# Editing a nanobody against archease

The target, a bacterial archease: MSSAASPKRYEQLEHSGDIRIKVFGESLKNLYVNAGYALFDIITDAEKIKSELAETVEASGNDREELIVNWLSELNYLYLTERKIFNKFEIDRLTETELSATAIGEKFNPRHHKLKKEIKAVTFHDLEIQQRAKHWETKIVFDI

The starting nanobody: EVQLVESGGGLVQAGGSLRLSCVASGITVRTSFLAWYRQPPGNERDWVATIFRDMILYADSVKGRFTVSRDNAKNTLYLQMNSLEPEDTATYYCWDYKNEIWGQGTLVTVSS

Structure prediction before any mutation:
Amino acid sequence: MSSAASPKRYEQLEHSGDIRIKVFGESLKNLYVNAGYALFDIITDAEKIKSELAETVEASGNDREELIVNWLSELNYLYLTERKIFNKFEIDRLTETELSATAIGEKFNPRHHKLKKEIKAVTFHDLEIQQRAKHWETKIVFDI
Amino acid sequence: EVQLVESGGGLVQAGGSLRLSCVASGITVRTSFLAWYRQPPGNERDWVATIFRDMILYADSVKGRFTVSRDNAKNTLYLQMNSLEPEDTATYYCWDYKNEIWGQGTLVTVSS
């Protein structure tokens, strides 16, 4: 009897220059969660992030696409300004234009965390959130 | 006044089990961000597990062996430790994130 594979959160797509990924979710909430995870897995090794602090994150936008960009940009801003890294997310409220979540993680410490990439910006390039038969997906392009 | 009091530590042989308790006053265990840490002899305090709302999160070194739970009526946080190894020897602390309060700790010694 074969074991079931764990659901994939994201995959990196080939691209020169910028970082391009495809994010998957069983639900729209799960898509936003997996996008957040992917952001910190690009920055460092998200699997190794400890659960030592919590941050409430609010975001808004005019549609789902702007909302996911603003969500990821708020998370990236917390890394850039406060060196907070996250690998667990609980979305408390999600509409097409509003998001409230609790992000769980720790402070980045170069003695324990490897910096893989820094992300300058989350872009709208190729961004289109799509519902497929059994899942949600989107492409996301990060400017480094 | 916020207080956290750990108990349940002791000497146990490798492969054995212990359950630690952390009795809280001045905070509500059900809604608090609480964690277990441990400090091995001569080493730094290290994160073990966190409980917050419906999330229970574990350090890799203890996953599958340790279980966090709480009893809201007794305002008590628990750490069930199974399959103990000598490397688990440490003073165990509970910690309240919001108030930055530590308990006094309870010593766990695992003999081979």

The site runs along a target loop, Lys50 to Leu53, and onto strands carrying Ala54, Lys88, Glu90, Asp92, Thr102 and Ile104. The nanobody meets it with its CDR loops and its framework, where Trp47 lies along the target loop and Asp46 pairs with target Lys50. We number each chain sequentially, without an antibody scheme.

Every structure and outcome here is a computer prediction, scored from a modelled interface and never measured.

## 1. F33P

We begin in CDR1, where the binder's Phe33 rests against target Glu52, Leu53 and Ala54, and put in proline.

The mutant is inferior by the score, and the model cannot place it reliably. Proline offers much less surface and constrains the backbone, and either change could explain the loss.

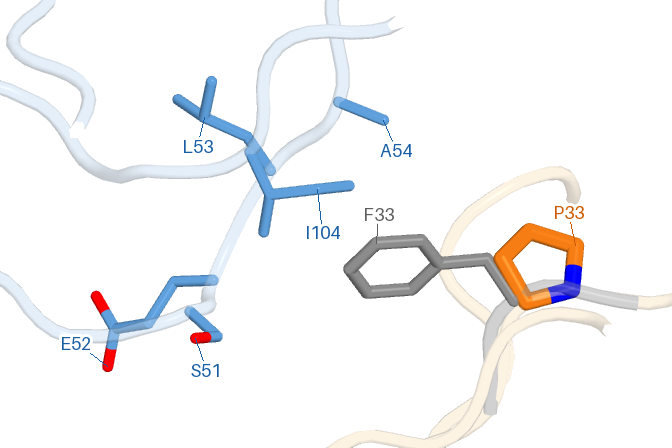
F33P is overlaid on the earlier pose near target Glu52, Leu53 and Ala54, with the old side chain gray, the new one orange and target residues blue. In every panel, a dashed line is a polar contact in that particular model; the discussion ignores those that don't recur across predictions.

## 2. Y97T

In CDR3, the binder's Tyr97 leans on target Leu53. Threonine keeps a hydroxyl but drops the ring.

By the score, this is inferior to the start, with no dependable pose. A short, branched side chain may simply fail to reach Leu53.

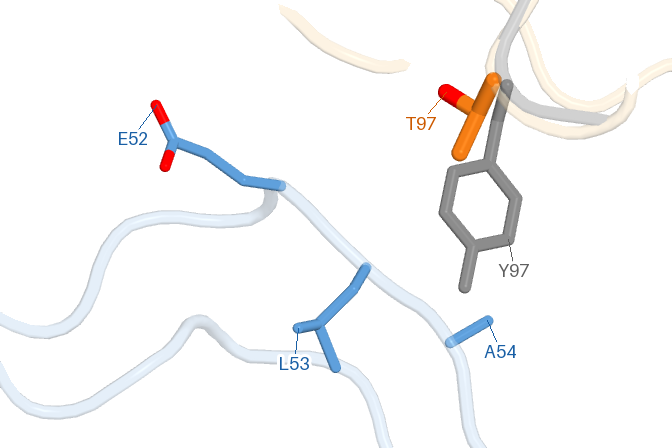
Y97T is overlaid on the earlier pose beside target Glu52, Leu53 and Ala54.

## 3. M55S + L57V

Two CDR2 side chains shrink together. Met55 touches target Glu90 and Ile104, while Leu57 touches target Ser51 and Lys88.

The pair scores as inferior, and its placement is uncertain. Both edits remove nonpolar surface that probably covers the target's strands, though we cannot divide the blame.

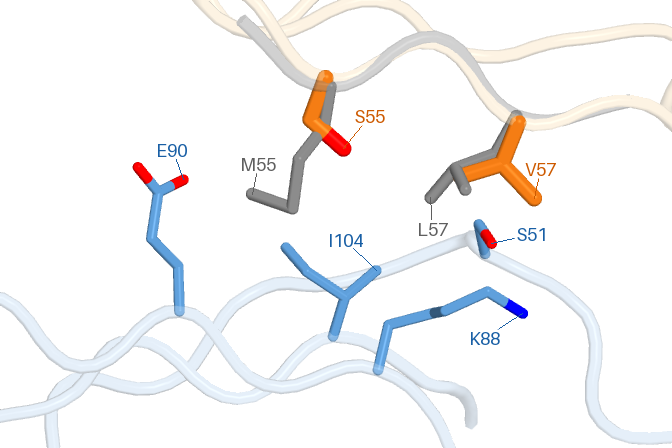
M55S + L57V is overlaid on the earlier pose near target Ser51, Lys88, Glu90 and Ile104.

## 4. T50Y

The binder's Thr50, in CDR2, hydrogen-bonds to the backbone of target Ser51. Here it becomes tyrosine.

We get an inferior score and no settled complex. Tyrosine also has a hydroxyl, but it sits beyond a large ring, probably too far out to make the same bond.

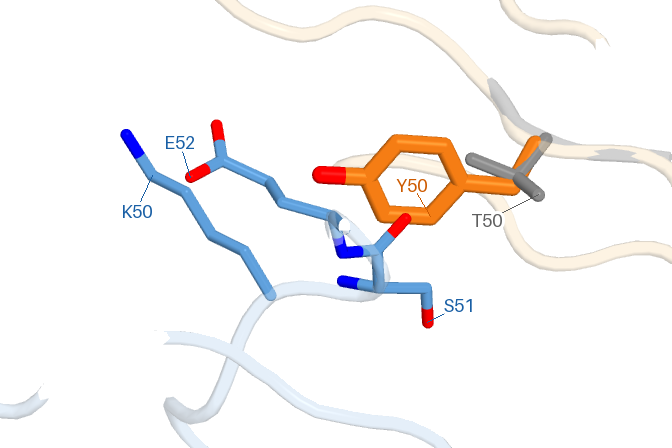
T50Y is overlaid on the earlier pose beside target Lys50, Ser51 and Glu52.

## 5. T50M

Now the same threonine, bonded to the target's Ser51 backbone, gives way to flexible methionine.

This mutant is also inferior to the start, and cannot be positioned with confidence. Methionine can bend to fit, but has no hydroxyl to offer the backbone, which may be the problem.

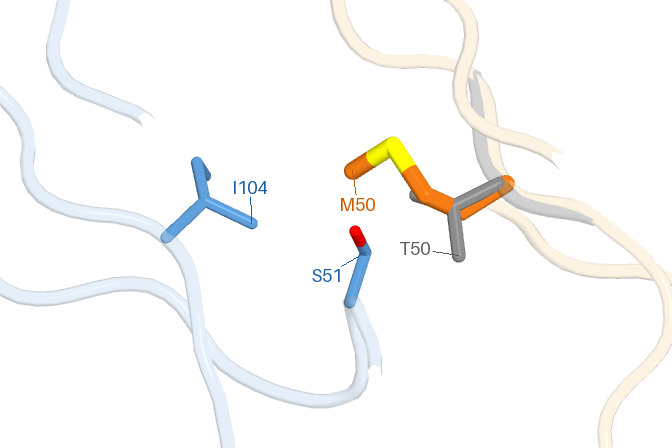
T50M is overlaid on the earlier pose near target Ser51 and Ile104.

## 6. T50I

Isoleucine keeps the branching of the binder's Thr50 while making the side chain that faces target Ser51 wholly nonpolar.

The score marks it inferior, again without a trustworthy pose. Branching alone does not seem to make up for the hydrogen bond.

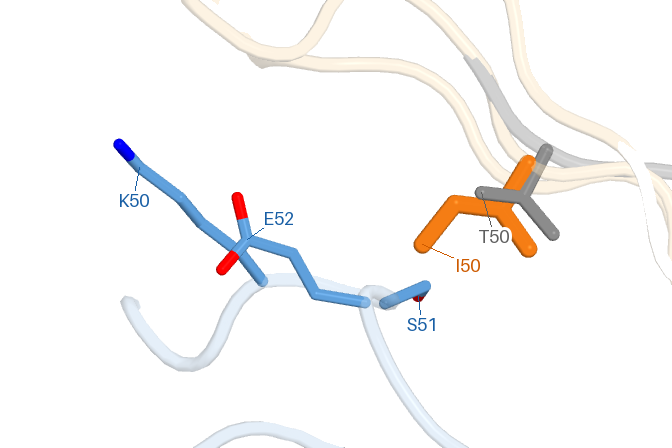
T50I is overlaid on the earlier pose beside target Lys50, Ser51 and Glu52.

## 7. L57F

The binder's Leu57, which contacts target Ser51 and Lys88, grows into phenylalanine.

The mutant is superior by the score and becomes the running best. Phe57 keeps both contacts and adds target Ile104, so the broader ring probably covers nonpolar surface that leucine leaves open. The framework gains too: Tyr37 hydrogen-bonds to target Glu52, and Glu44 forms a salt bridge with target Arg111. From here we carry L57F forward.

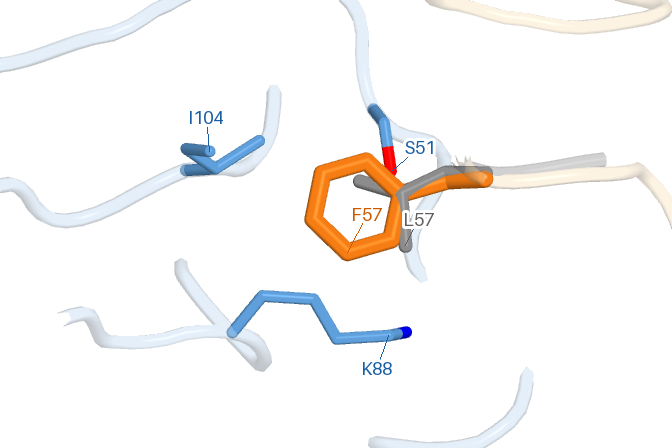
L57F is shown with target Ser51, Lys88 and Ile104.

## 8. Y97R

We return to the binder's Tyr97, lying against target Leu53, and substitute arginine.

Against the running best, the score is far inferior, and no reliable pose emerges. Arginine has the length, but its bulky charged tip may sit poorly beside a leucine, even with target Glu52 nearby.

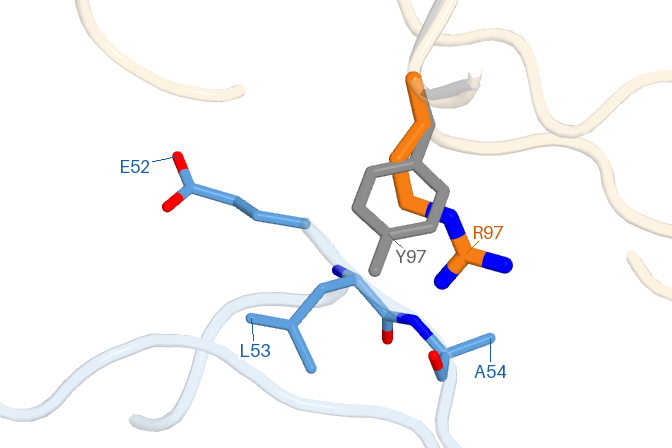
Y97R is overlaid on the earlier pose beside target Glu52, Leu53 and Ala54.

## 9. M55P + F57Q

In CDR2, Met55 covers target Glu90 and Ile104, and Phe57 spans target Ser51, Lys88 and Ile104. They become proline and glutamine.

This combination is far inferior by the score, with its position unresolved. Both side chains on Ile104 change at once, and proline may also distort the loop. Neither edit is tested alone.

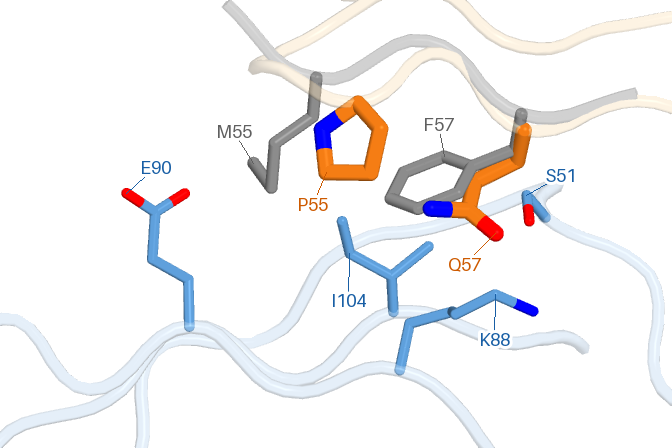
M55P + F57Q is overlaid on the earlier pose near target Ser51, Lys88, Glu90 and Ile104.

## 10. R53N

The binder's Arg53, in CDR2, forms a salt bridge with target Asp92 and a hydrogen bond to target Thr102. Asparagine is shorter and neutral.

The score is essentially unchanged, and the running best keeps its arginine. Asn53 makes no lasting contact, while the neighbouring Phe52 settles onto target Thr102. Perhaps that compensates, or perhaps the salt bridge contributes little to begin with.

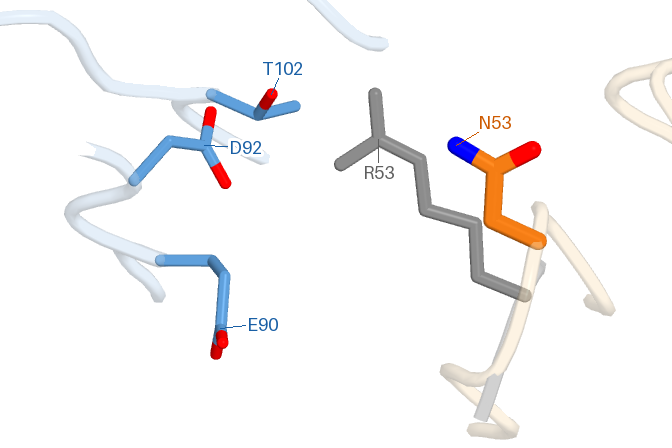
R53N is shown with target Glu90, Asp92 and Thr102.

## 11. Y97L

The binder's Tyr97 becomes leucine, offering target Leu53 a purely aliphatic partner in place of a ring.

The result is far inferior by the score, and the model is unsure of the complex. Nonpolar character alone appears insufficient here; leucine lacks both the reach and the polar end of tyrosine.

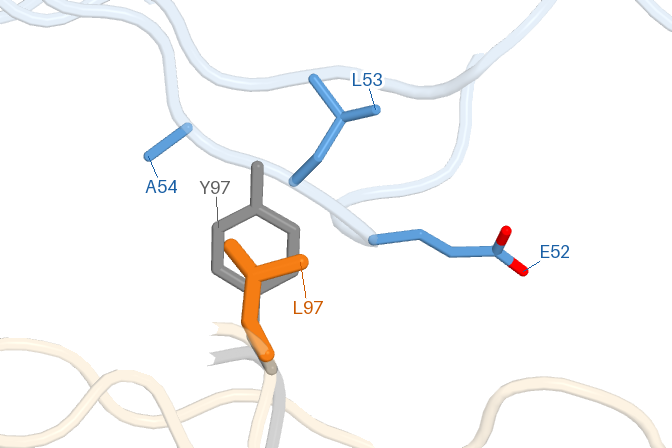
Y97L is shown with target Glu52, Leu53 and Ala54.

## 12. T50Y + Y97I

This mutant changes the binder's Thr50, bonded to the target's Ser51 backbone, together with Tyr97, which touches target Leu53.

It scores as far inferior to the running best and has no convincing pose. T50Y is already unfavorable alone in the starting design, so we learn little about isoleucine at 97.

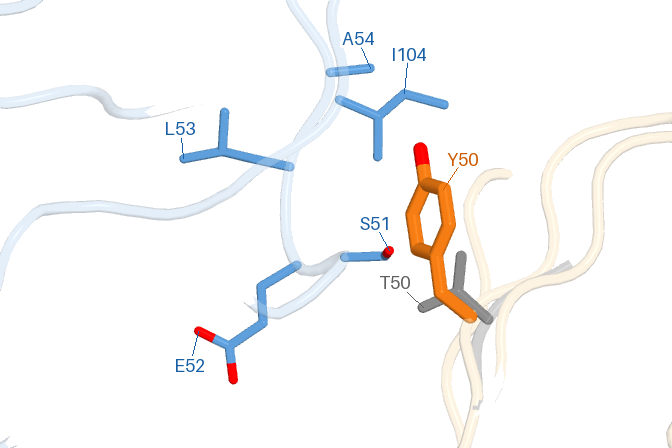
T50Y is overlaid on the earlier pose near target Ser51, Glu52, Leu53 and Ala54.

## 13. T50A

Next we trim the binder's Thr50, the partner of the target's Ser51 backbone, to alanine.

By the score, the mutant is far inferior, and its placement is doubtful. Alanine is too small to crowd anything, which points to the missing hydroxyl as the likely cause.

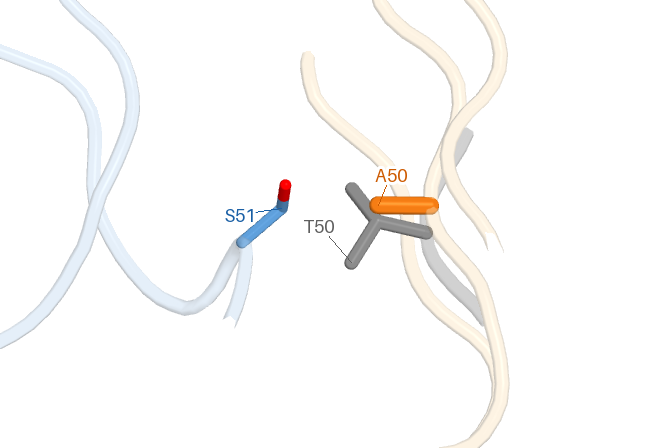
T50A is shown with target Ser51.

## 14. T50V

Valine nearly matches the shape of the binder's Thr50, with a methyl replacing the hydroxyl that faces target Ser51.

A far inferior score follows, with no secure pose. Since size barely changes, this is particularly good evidence that the hydrogen bond matters.

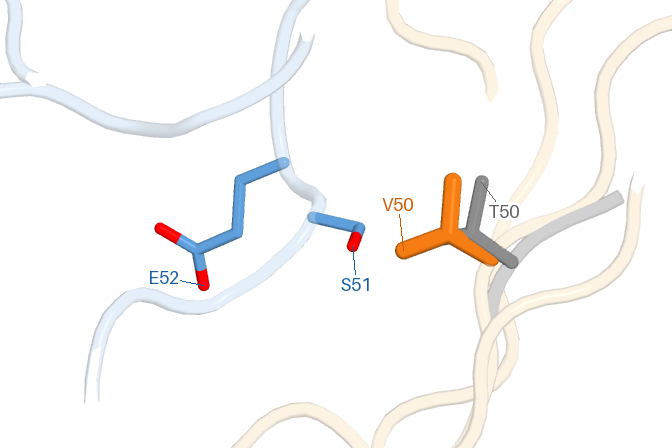
T50V is overlaid on the earlier pose beside target Ser51 and Glu52.

## 15. F52I + D54S

In CDR2, Phe52 only grazes target Ala54 and Thr102, and Asp54 has no persistent target contact. They become isoleucine and serine.

The double mutant is far inferior by the score and cannot be placed reliably. The contacts do not explain this. Either edit might alter the shape of CDR2.

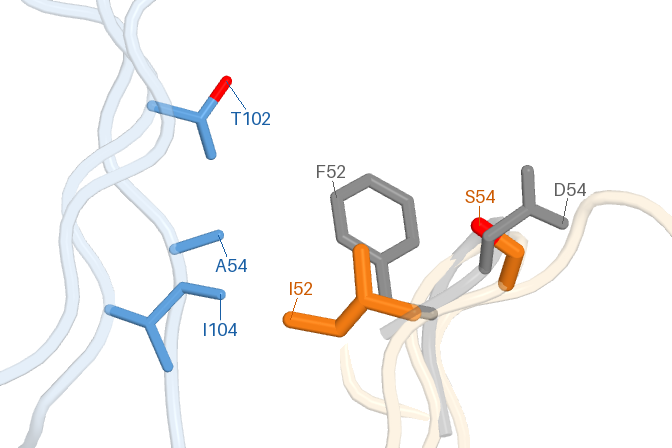
F52I + D54S is overlaid on the earlier pose near target Ala54, Thr102 and Ile104.

## 16. Y97Q

The binder's Tyr97, still resting on target Leu53, becomes glutamine, with a neutral amide on a flexible stem.

The score is superior, and Y97Q joins L57F in the running best. Gln97 keeps the Leu53 contact and adds a hydrogen bond to the backbone of target Ala54. Reach combined with an uncharged polar end probably explains why it suits this spot better than threonine, leucine or arginine.

Elsewhere, the binder's Phe52 now presses on target Thr102. Its Tyr37 loses the hydrogen bond to target Glu52, and its Asp46 loses the salt bridge to target Lys50.

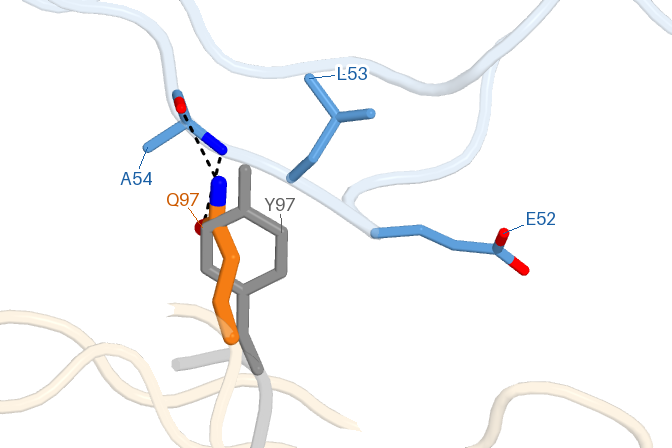
Y97Q is shown with target Glu52, Leu53 and Ala54.

## 17. T50S + F52L

The binder's Thr50 bonds to the target's Ser51 backbone, and Phe52 now lies against target Ala54 and Thr102. They become serine and leucine.

By the score, this pair is far superior, and both edits are kept. Ser50 preserves the backbone bond, Leu52 only brushes Ala54 and Thr102, and the binder's Tyr37 regains its bond to target Glu52. The smaller side chains may let the surfaces fit together more easily, but the contacts hardly account for so large a gain, and neither edit can take the credit alone.

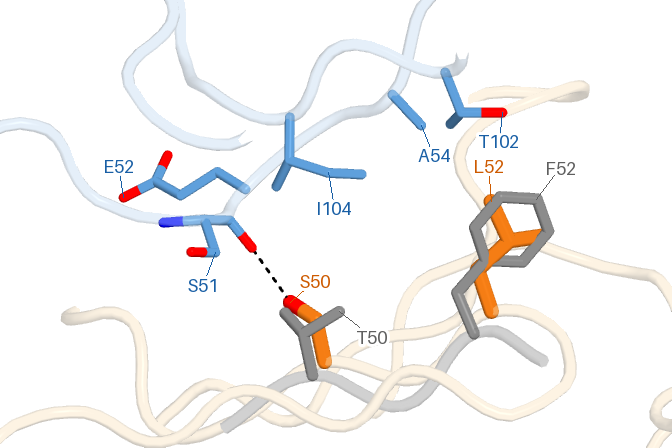
T50S + F52L is shown with target Ser51, Glu52, Ala54, Thr102 and Ile104.

## What this target wants

The overall best carries T50S + F52L + L57F + Y97Q. It is far superior to the start by the score, and its interface is modelled with confidence.

Its sequence: EVQLVESGGGLVQAGGSLRLSCVASGITVRTSFLAWYRQPPGNERDWVASILRDMIFYADSVKGRFTVSRDNAKNTLYLQMNSLEPEDTATYYCWDQKNEIWGQGTLVTVSS

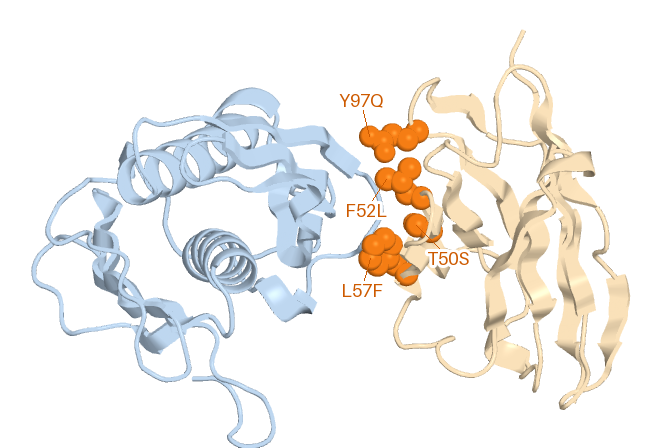
The whole final complex shows the target in pale blue, the binder in pale orange and the side chains that differ from the start as orange spheres.

The predictions favor a binder that hydrogen-bonds to the target's backbone from Ser51 to Ala54. Binder position 50 wants a small hydroxyl side chain, serine or threonine, facing Ser51. Position 97 does best with glutamine, which touches Leu53 and bonds to Ala54. Phe33 covers this stretch as well, as do the untested framework residues Trp47 and Tyr37, while Glu44 pairs with target Arg111.

Across the strands, the predictions favor substantial nonpolar side chains: Phe57 on target Lys88 and Ile104, and probably Met55 on target Glu90 and Thr102. Leucine serves at binder position 52, at least alongside Ser50. Position 53 looks more forgiving, and its salt bridge to target Asp92 is absent from the final model.

For predicted binding, avoid nonpolar or bulky residues at binder position 50, proline at 33, and threonine, leucine or arginine at 97. Avoid also shrinking 55 and 57 together, and treat the paired edits M55P + F57Q and F52I + D54S as unfavorable.